The target is the PBDC1 homolog from Ustilaginomycotina.

Target sequence: MSTGTFDANKAQNLPEIEKQMAVRCVEHAQTYWNLLEKIKPSTLRLTKLDDEMYEDFQASFPEFAESTDPKSVLKINEEAMKSPDGKEKWRVFINKYENKVADFNFGTLIRTDSSDEYTQFNTTFVTRLQFYVYEIARCRRGLNDWVYEKAQKEAAKEKAKKAAAGSK

Starting nanobody (VHH), numbered sequentially along the chain: QVQLAESGGGLVQPGGSLRLSCSASGGRGIIIIMGWYRQAPGKQRELVASIESVISDSTNYADSVKGRFTISRDNVEKRVYLEMNNLKPEDTAVYYCNALMLRGEYWGQGTQVTVSS

Modelled complex:
């Protein structure tokens, strides 16, 4: 891909453009997953505005407030999110950040269920703003820490396996 | 790595129908595009249909099969299907399932579709 500038001739090849967008979404998901494996997620900051966004999220969506239900963000209800009422409520929320978060409306992939991995069947396509507020909540509430802990256990297991193989 | 398994091929008369199925197992990661390719004897492998499932279920079809074939994805069954209707002798080929991931393309072993009287 040359410069990321939209070529008029390439606009007529919508399937290829959509393919490139999908690749970038998967790349972002892989990068984020690697971050969750490397750094304990409950300590992560995802944006400069995490505190503001988290409080606004909880105020705007009281059903997702920690005081209401700390596990409310564990699994995304796609039907509710993509319903006409859900779309309108999210549109209003997301647009508050148009001039505050540079990639606020970019498309990306979020795990539908934070107790499972990024798989073909555990992803939802959302805006970056939706991704941030859900993942900030998931991280702060400890719902992602298992990813880091599993990665630490797997690294220790692989180290032990190499040590055993080398001793023979 | 991901492994692809096709099923549903066979012998059918002209005008008949078949439904091919592809499942993906093993490996880790997100499949960006799944598709069906076919190769007739003495010809190059060609795209038949594909489905992009990351953003939407956008589909793409070869001109020769538009209106007759339908690709679809079933997240519950974890399968991709190719419904082939109004089959013609020129549809005779080995049909291969294909998956595009960040790390590259993966192919099934193929399933034979034969359309003859």
């Amino acid at each position: 891909m040359s410069t990321g500038t939209f070529d008029a001739n390439k606009a007529q090849n919508l399937p290829e453009i959509e393919k490139q967008m999908a690749v970038r979404c998967v790349e972002h998901a892989q990068t984020y997953w690697n971050l969750l494996e490397k750094i304990k997620p409950s300590t992560l900051r995802l944006t400069k505005l995490d505190d503001e966004m988290y409080e606004d999220f909880q105020a705007s969506f009281p059903e997702f407030a920690e005081s209401t239900d700390p596990k409310s963000v564990l699994k995304i209800n796609e039907e509710a999110m993509k319903s006409p009422d859900g779309k309108e409520k999210w549109r209003v929320f997301i647009n508050k950040y148009e001039n505050k978060v540079a990639d606020f409306n970019f498309g990306t992939l979020i795990r539908t269920d934070s107790s499972d991995e990024y798989t073909q069947f555990n992803t939802t396509f959302v805006t970056r703003l939706q991704f941030y507020v859900y993942e900030i909540a998931r991280c702060r509430r400890g719902l992602n820490d298992w990813v880091y802990e599993k990665a630490q256990k797997e690294a220790a297991k692989e180290k032990a396996k190499k040590a055993a193989a080398g001793s023979k | 790595q991901v492994q692809l398994a096709e099923s549903g091929g066979g012998l059918v008369q002209p005008g008949g129908s078949l439904r091919l199925s592809c499942s993906a197992s093993g490996g880790r990661g997100i499949i960006i595009i799944m598709g069906w390719y076919r190769q007739a004897p003495g010809k190059q492998r060609e795209l038949v249909a594909s489905i992009e499932s990351v953003i939407s279920d956008s589909t793409n079809y070869a001109d020769s099969v538009k209106g007759r074939f339908t690709i679809s994805r079933d997240n519950v069954e974890k399968r991709v299907y190719l419904e082939m209707n109004n089959l013609k002798p020129e549809d005779t080929a080995v049909y291969y399932c294909n998956a595009l991931m960040l790390r590259g393309e993966y192919w099934g072993q193929g399933t034979q579709v034969t359309v003859s009287s």

All structures and binding effects described here are computed rather than measured.

Trial 1 introduces S56P into CDR2 of the starting nanobody, which serves as the template, the best design so far. The substitution is predicted to impair binding severely. S56 forms a hydrogen bond with target E18, whereas the proline variant cannot be placed reliably on the target. Proline lacks both the hydroxyl and the backbone NH of serine and restricts the loop's shape, any of which could contribute. S56 stays.

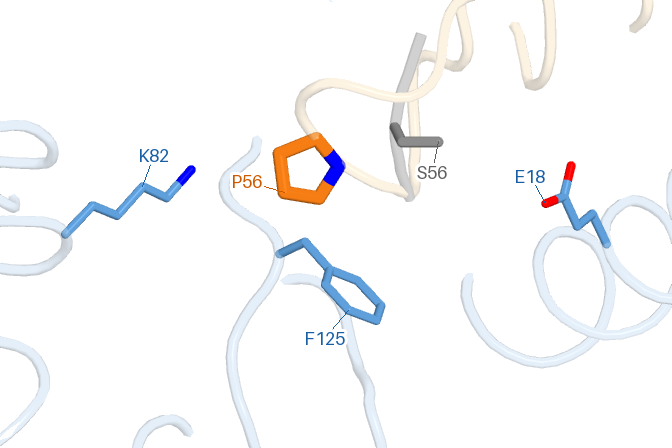
S56P with target E18, K82 and F125; in all close-ups the old side chain is gray, the new one orange and the target's residues blue. Only one of the repeated predictions is pictured each time, with dashes for its possible hydrogen bonds; only those that persist from model to model count as bonds in the text.

In trial 2, I32V in CDR1 is predicted to destabilize the complex. I32 rests against V23 and V26, a hydrophobic patch on a target helix, while V32 meets target F6 instead. Such a change of partners after removing a single methylene group suggests that the loop or the whole nanobody has shifted. The template is unchanged.

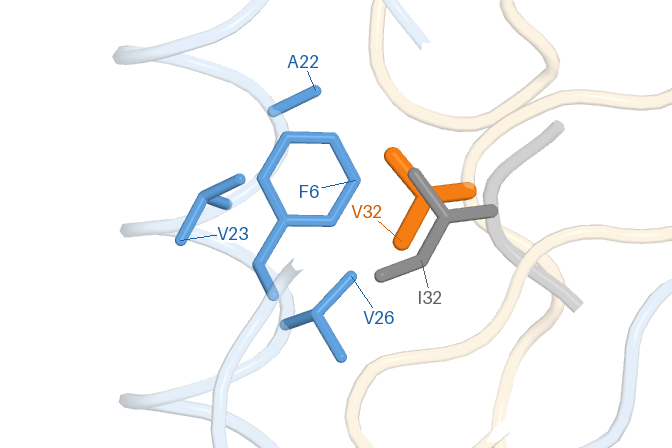
I32V with target F6, A22, V23 and V26.

Trial 3 combines G29R+I32A in CDR1 with S53L in CDR2, and the set is predicted to improve binding. G29 only grazes target Y118, T119 and Q120, and R29 is similarly peripheral, near Q30 and Q120. A32 sits against target A22 in place of V23 and V26. L53 exchanges the serine's hydrogen bond to target Q120 for nonpolar contact with the same residue. Elsewhere, binder I30 gains contact with Q120, and binder L102 loses target V26. The loops may settle more comfortably in this arrangement, but the gain cannot be assigned to any one substitution. All three enter the template.

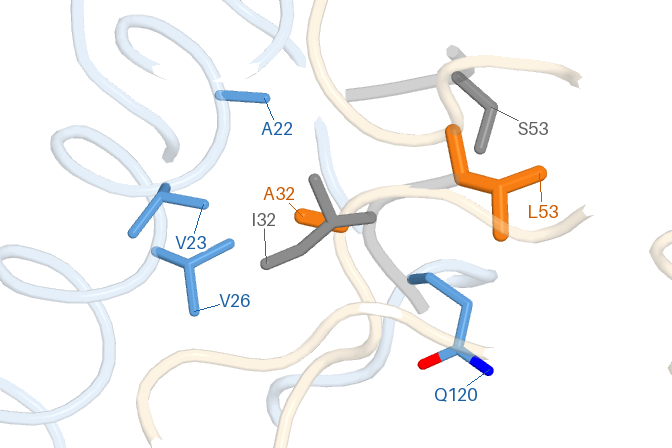
I32A+S53L with target A22, V23, V26 and Q120.

R29K, in trial 4, leaves predicted binding essentially unchanged. Arginine brushes target Q30 and Q120, and lysine does the same while also skimming Y118. Both are long, flexible and positively charged, so they are plausibly interchangeable at a position so lightly engaged. The template keeps R29.

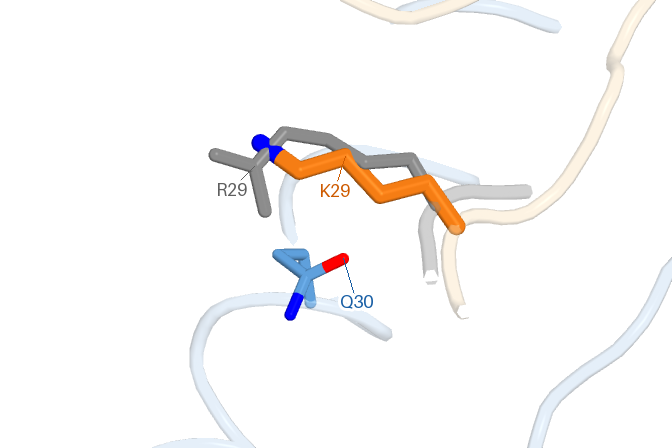
R29K with target Q30.

Trial 5 tests S58Y in CDR2, which is predicted to impair binding. The serine hydroxyl forms a hydrogen bond with target E18. Tyrosine lies against P15 and E18 but loses that bond, presumably because its hydroxyl sits too far from the backbone. The added aromatic surface does not appear to compensate, and S58 is retained.

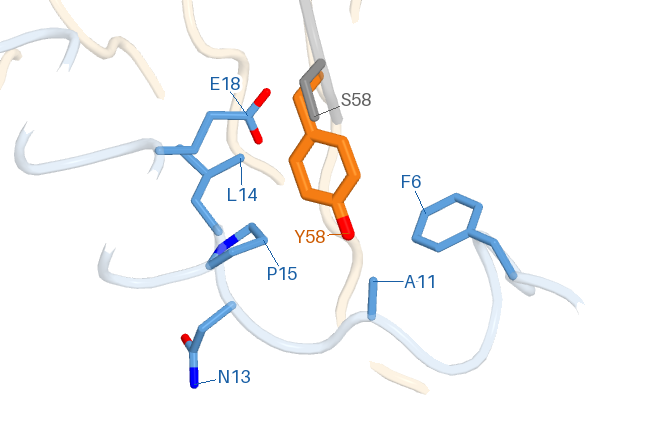
S58Y with target F6, A11, N13, L14, P15 and E18.

In trial 6, A32G is predicted to destabilize the complex greatly. The alanine methyl group touches target A22, and without it the model finds no dependable binding arrangement. Glycine both removes that contact and makes the backbone more flexible, which may leave CDR1 poorly organized. The substitution is discarded.

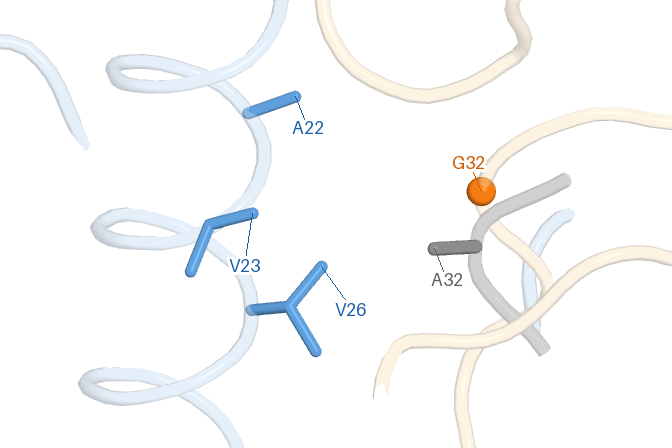
A32G with target A22, V23 and V26.

Trial 7 makes A32V at the same position, and this is predicted to impair binding. Despite its larger size, valine only skims target A22 and V26. The interface rearranges around it: binder I31 loses its backbone hydrogen bond to target Q120, I55 loses target C25, and L100 loses target K19. Binder S56 gains a hydrogen bond to target E18 and L102 gains contact with target V23, but binder E52 now lies near the like charge of E18. Valine has fared worse than both isoleucine and alanine, in different backgrounds, so exact fit seems to matter more than size alone. A32 remains.

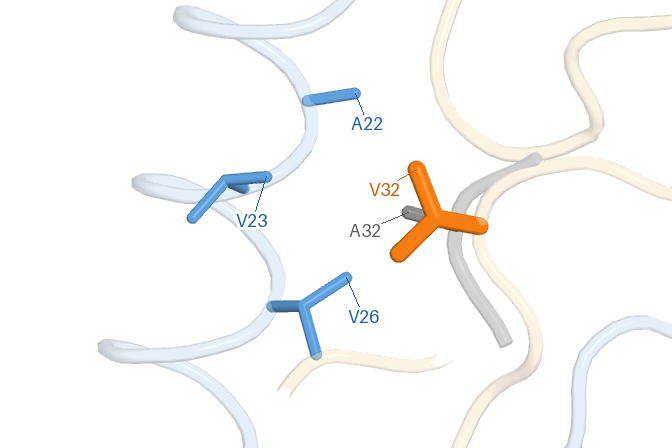
A32V with target A22, V23 and V26.

Trial 8 applies R29N+I33M+E52D across CDR1 and CDR2, with no appreciable predicted effect on binding. N29 stays at the margin near target Q30 and Q120, and M33 lies against target K19 as isoleucine does. Whereas E52 contacts target A22, the shorter D52 places its negative charge close to target E18. The nanobody appears to tolerate the set, although opposing effects could cancel. None of the three is carried forward.

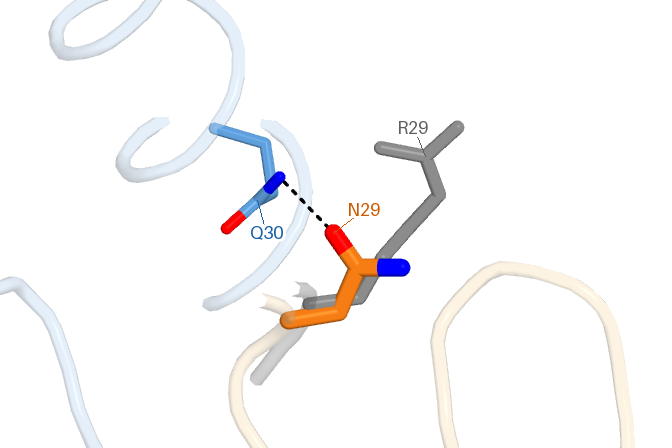
R29N with target Q30.

In trial 9, R28K in CDR1 is predicted neither to stabilize nor to destabilize the complex. R28 forms a salt bridge with target E37 in the template, and K28 forms one with target E154. In the starting design, the partner of R28 is target E117. This variety suggests a mobile side chain whose positive charge can pair with whichever acidic residue is within reach. R28 is kept.

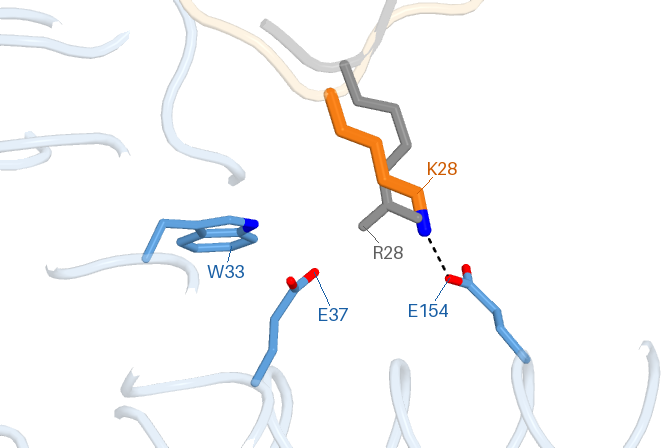
R28K with target W33, E37 and E154.

Trial 10 introduces L102M in CDR3, and predicted binding stays about the same. Leucine lies against target E27, while the more flexible methionine reaches both E27 and Q30. Binder R28 also gains a backbone hydrogen bond with target Q30. These additions involve polar residues of the helix and bring no evident benefit, so the template is unchanged.

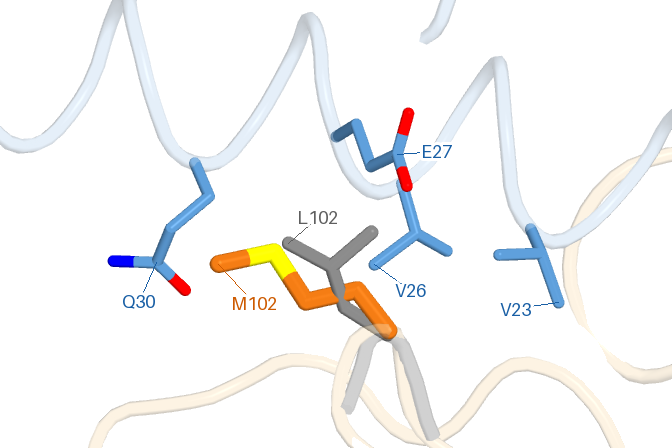
L102M with target V23, V26, E27 and Q30.

E105R, a charge reversal in CDR3, is predicted in trial 11 to make little difference to binding. E105 has only marginal contact with target K19, and R105 brings a positive charge close to that lysine. The expected repulsion may be weak because both side chains can turn toward solvent. E105 stays.

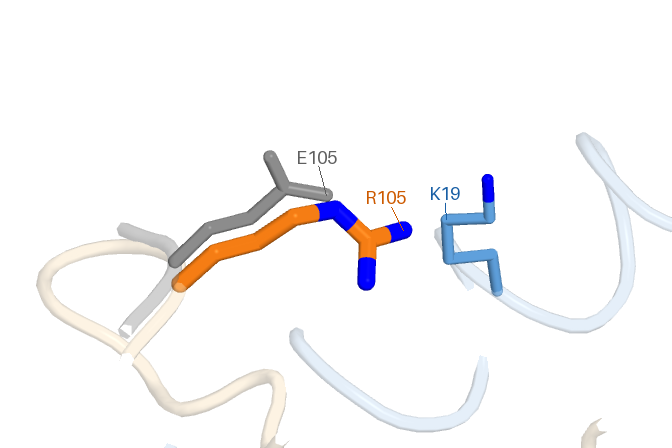
E105R with target K19.

In trial 12, E52A is predicted to impair binding markedly. E52 lies against target A22, whereas alanine touches E18 instead. Binder S56 gains a hydrogen bond to target E18, but binder V54 loses its hydrophobic contact with target V26. The glutamate may help position CDR2 on the helix. Since aspartate is tolerated within the combination of trial 8, the acidic group could matter more than side-chain length, though the contacts do not show why. E52 is retained.

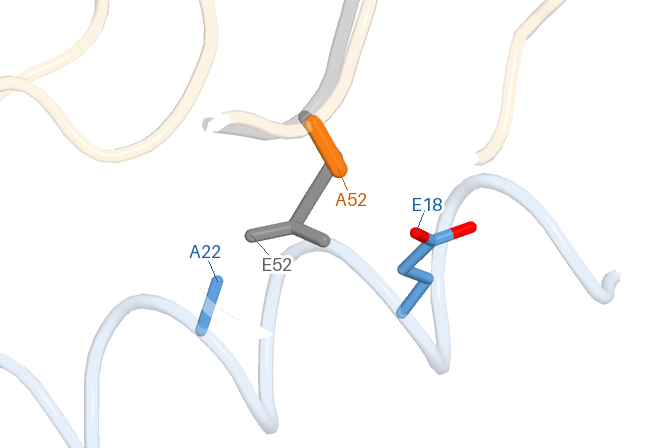
E52A with target E18 and A22.

Trial 13 tests L102P, which is predicted to stabilize the complex. Leucine contacts only target E27, while the proline ring keeps that contact and also lies against V23 and V26. A compact nonpolar ring suits these valines, which methionine does not engage either, and proline may additionally stiffen CDR3 in a favorable shape. P102 joins the template.

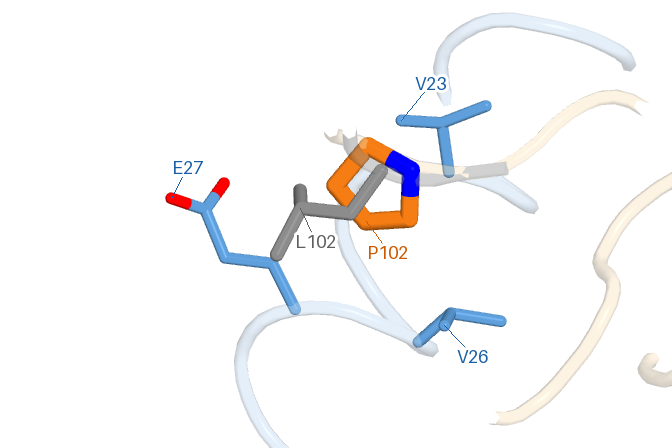
L102P with target V23, V26 and E27.

In trial 14, V54I in CDR2 is predicted to destabilize the complex. Valine nestles among target A22, V26, L109 and Q120, spanning the helix, a strand and a loop. Isoleucine keeps V26 and L109 but loses A22 and Q120. The site appears closely matched to valine, with little room for an extra carbon. V54 remains.

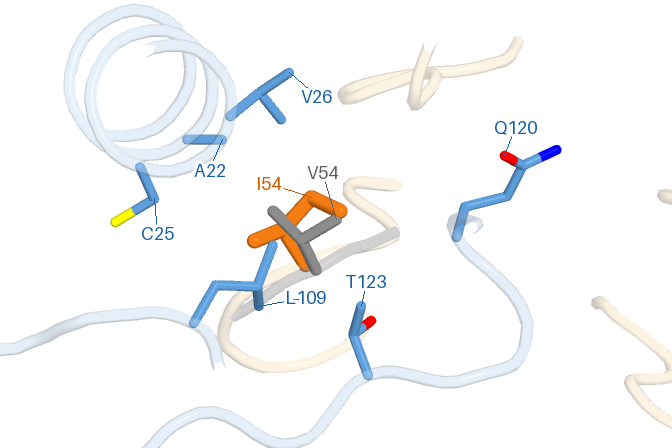
V54I with target A22, C25, V26, L109, Q120 and T123.

Trial 15 alters all three CDRs with I33Q+E52W+P102F, and a large impairment of binding is predicted. Q33 and W52 make no persistent contact with the target, forfeiting K19 and A22, respectively. F102 keeps target V23 and E27 but loses V26. Binder A32 also comes away from target A22 and V23, and binder V54 from target V26, while framework K78 gains a salt bridge with target D116. The bulky aromatic groups may prevent close approach to the helix, but the individual effects cannot be separated. The set is discarded.

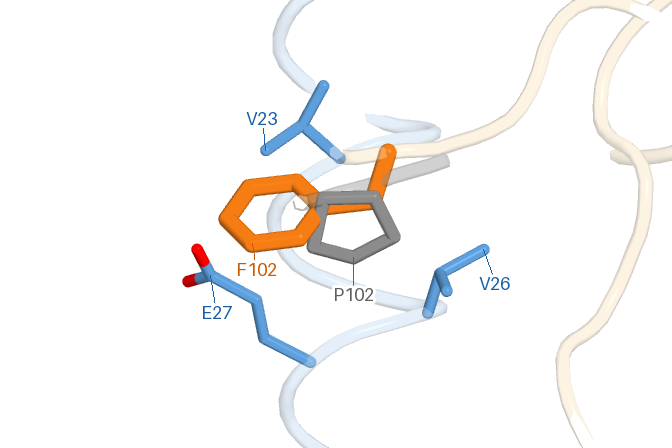
P102F with target V23, V26 and E27.

In trial 16, I30Q in CDR1 is predicted to impair binding. Isoleucine sits between V26 on the target helix and Y118, T119 and Q120 on a target loop. Glutamine loses Y118 and reaches L109 and T123. In the binder's CDR2, V54 trades target V26 for C25, and I55 loses target A22 and C25. A polar amide is probably a poor match for this partly hydrophobic site, and it appears to disturb the neighboring packing. The template keeps I30.

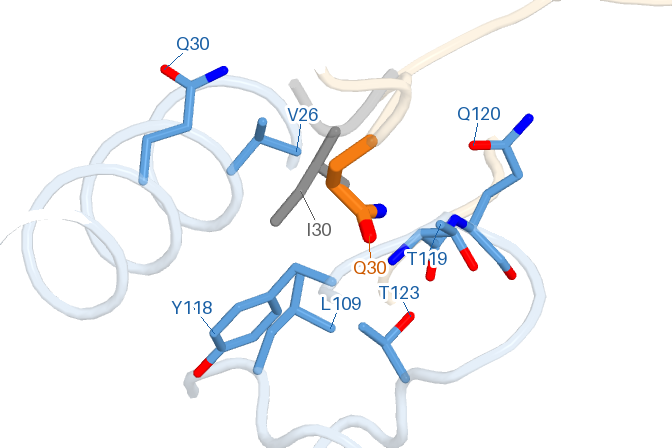
I30Q with target V26, Q30, L109, Y118, T119, Q120 and T123.

Trial 17 makes I30L, which is predicted to improve binding. Leucine preserves the contacts with target V26, Y118, T119 and Q120 and extends to T123. Around target Q120, binder K78 gains contact, I31 and L53 lose their packing, and framework R73 loses a hydrogen bond to the backbone. Glutamine also reaches T123, so the benefit probably comes from filling the site with a nonpolar side chain while keeping Y118. L30 enters the template.

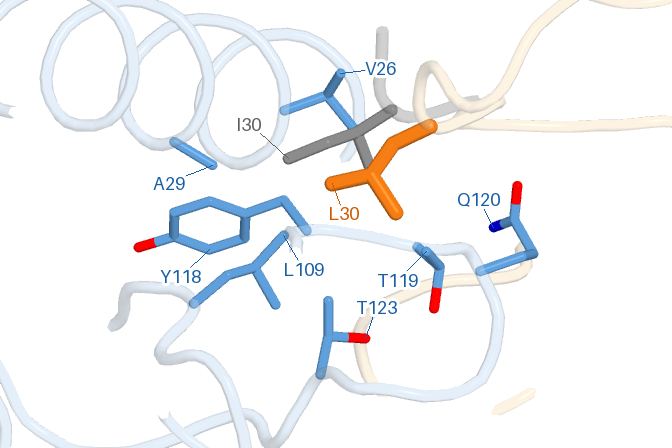
I30L with target V26, A29, L109, Y118, T119, Q120 and T123.

The best design overall carries G29R+I30L+I32A+S53L+L102P. It is predicted to bind much better than the starting nanobody, and its interface is modelled with confidence.

Final sequence: QVQLAESGGGLVQPGGSLRLSCSASGGRRLIAIMGWYRQAPGKQRELVASIELVISDSTNYADSVKGRFTISRDNVEKRVYLEMNNLKPEDTAVYYCNALMPRGEYWGQGTQVTVSS

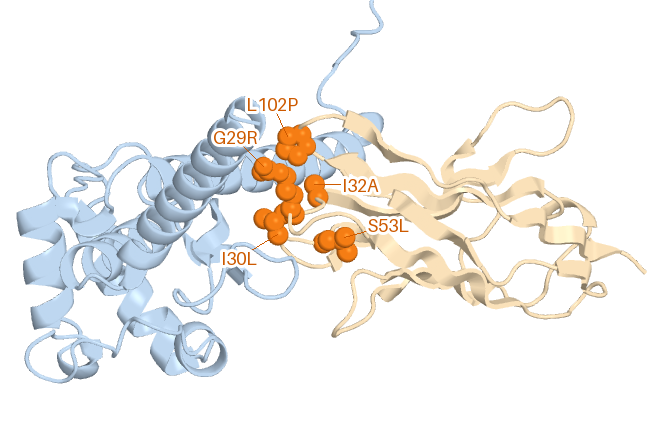
The whole final complex, with the target pale blue, the binder pale orange and the side chains that differ from the start shown as orange spheres.

For this target, the predictions favor closely fitted nonpolar side chains against the helix bearing A22, V23 and V26 and the adjacent surface formed by L109, Y118 to Q120, T123 and F125. On the binder, the preferred residues are leucine at position 30, alanine at 32, valine at 54 and proline at 102. Binder I55 covers target M21, A22, C25 and F125, and binder I33 and L100 lie against target K19, although none of these three is varied alone.

The favored polar features are a small hydroxyl side chain at binder position 58 for target E18, serine rather than proline at 56, and an acidic residue at 52. The final model also retains the backbone hydrogen bond from binder I31 to target Q120. The rim is more permissive: arginine or lysine serves at binder positions 28 and 29, and either charge at 105, even though the final model pairs R28 with target E117 and R29 with target Q30.

The predictions most strongly disfavor proline at binder position 56, glycine at 32, alanine at 52 and the combination I33Q+E52W+P102F. They also argue against valine at 32, glutamine at 30, isoleucine at 54 and tyrosine at 58.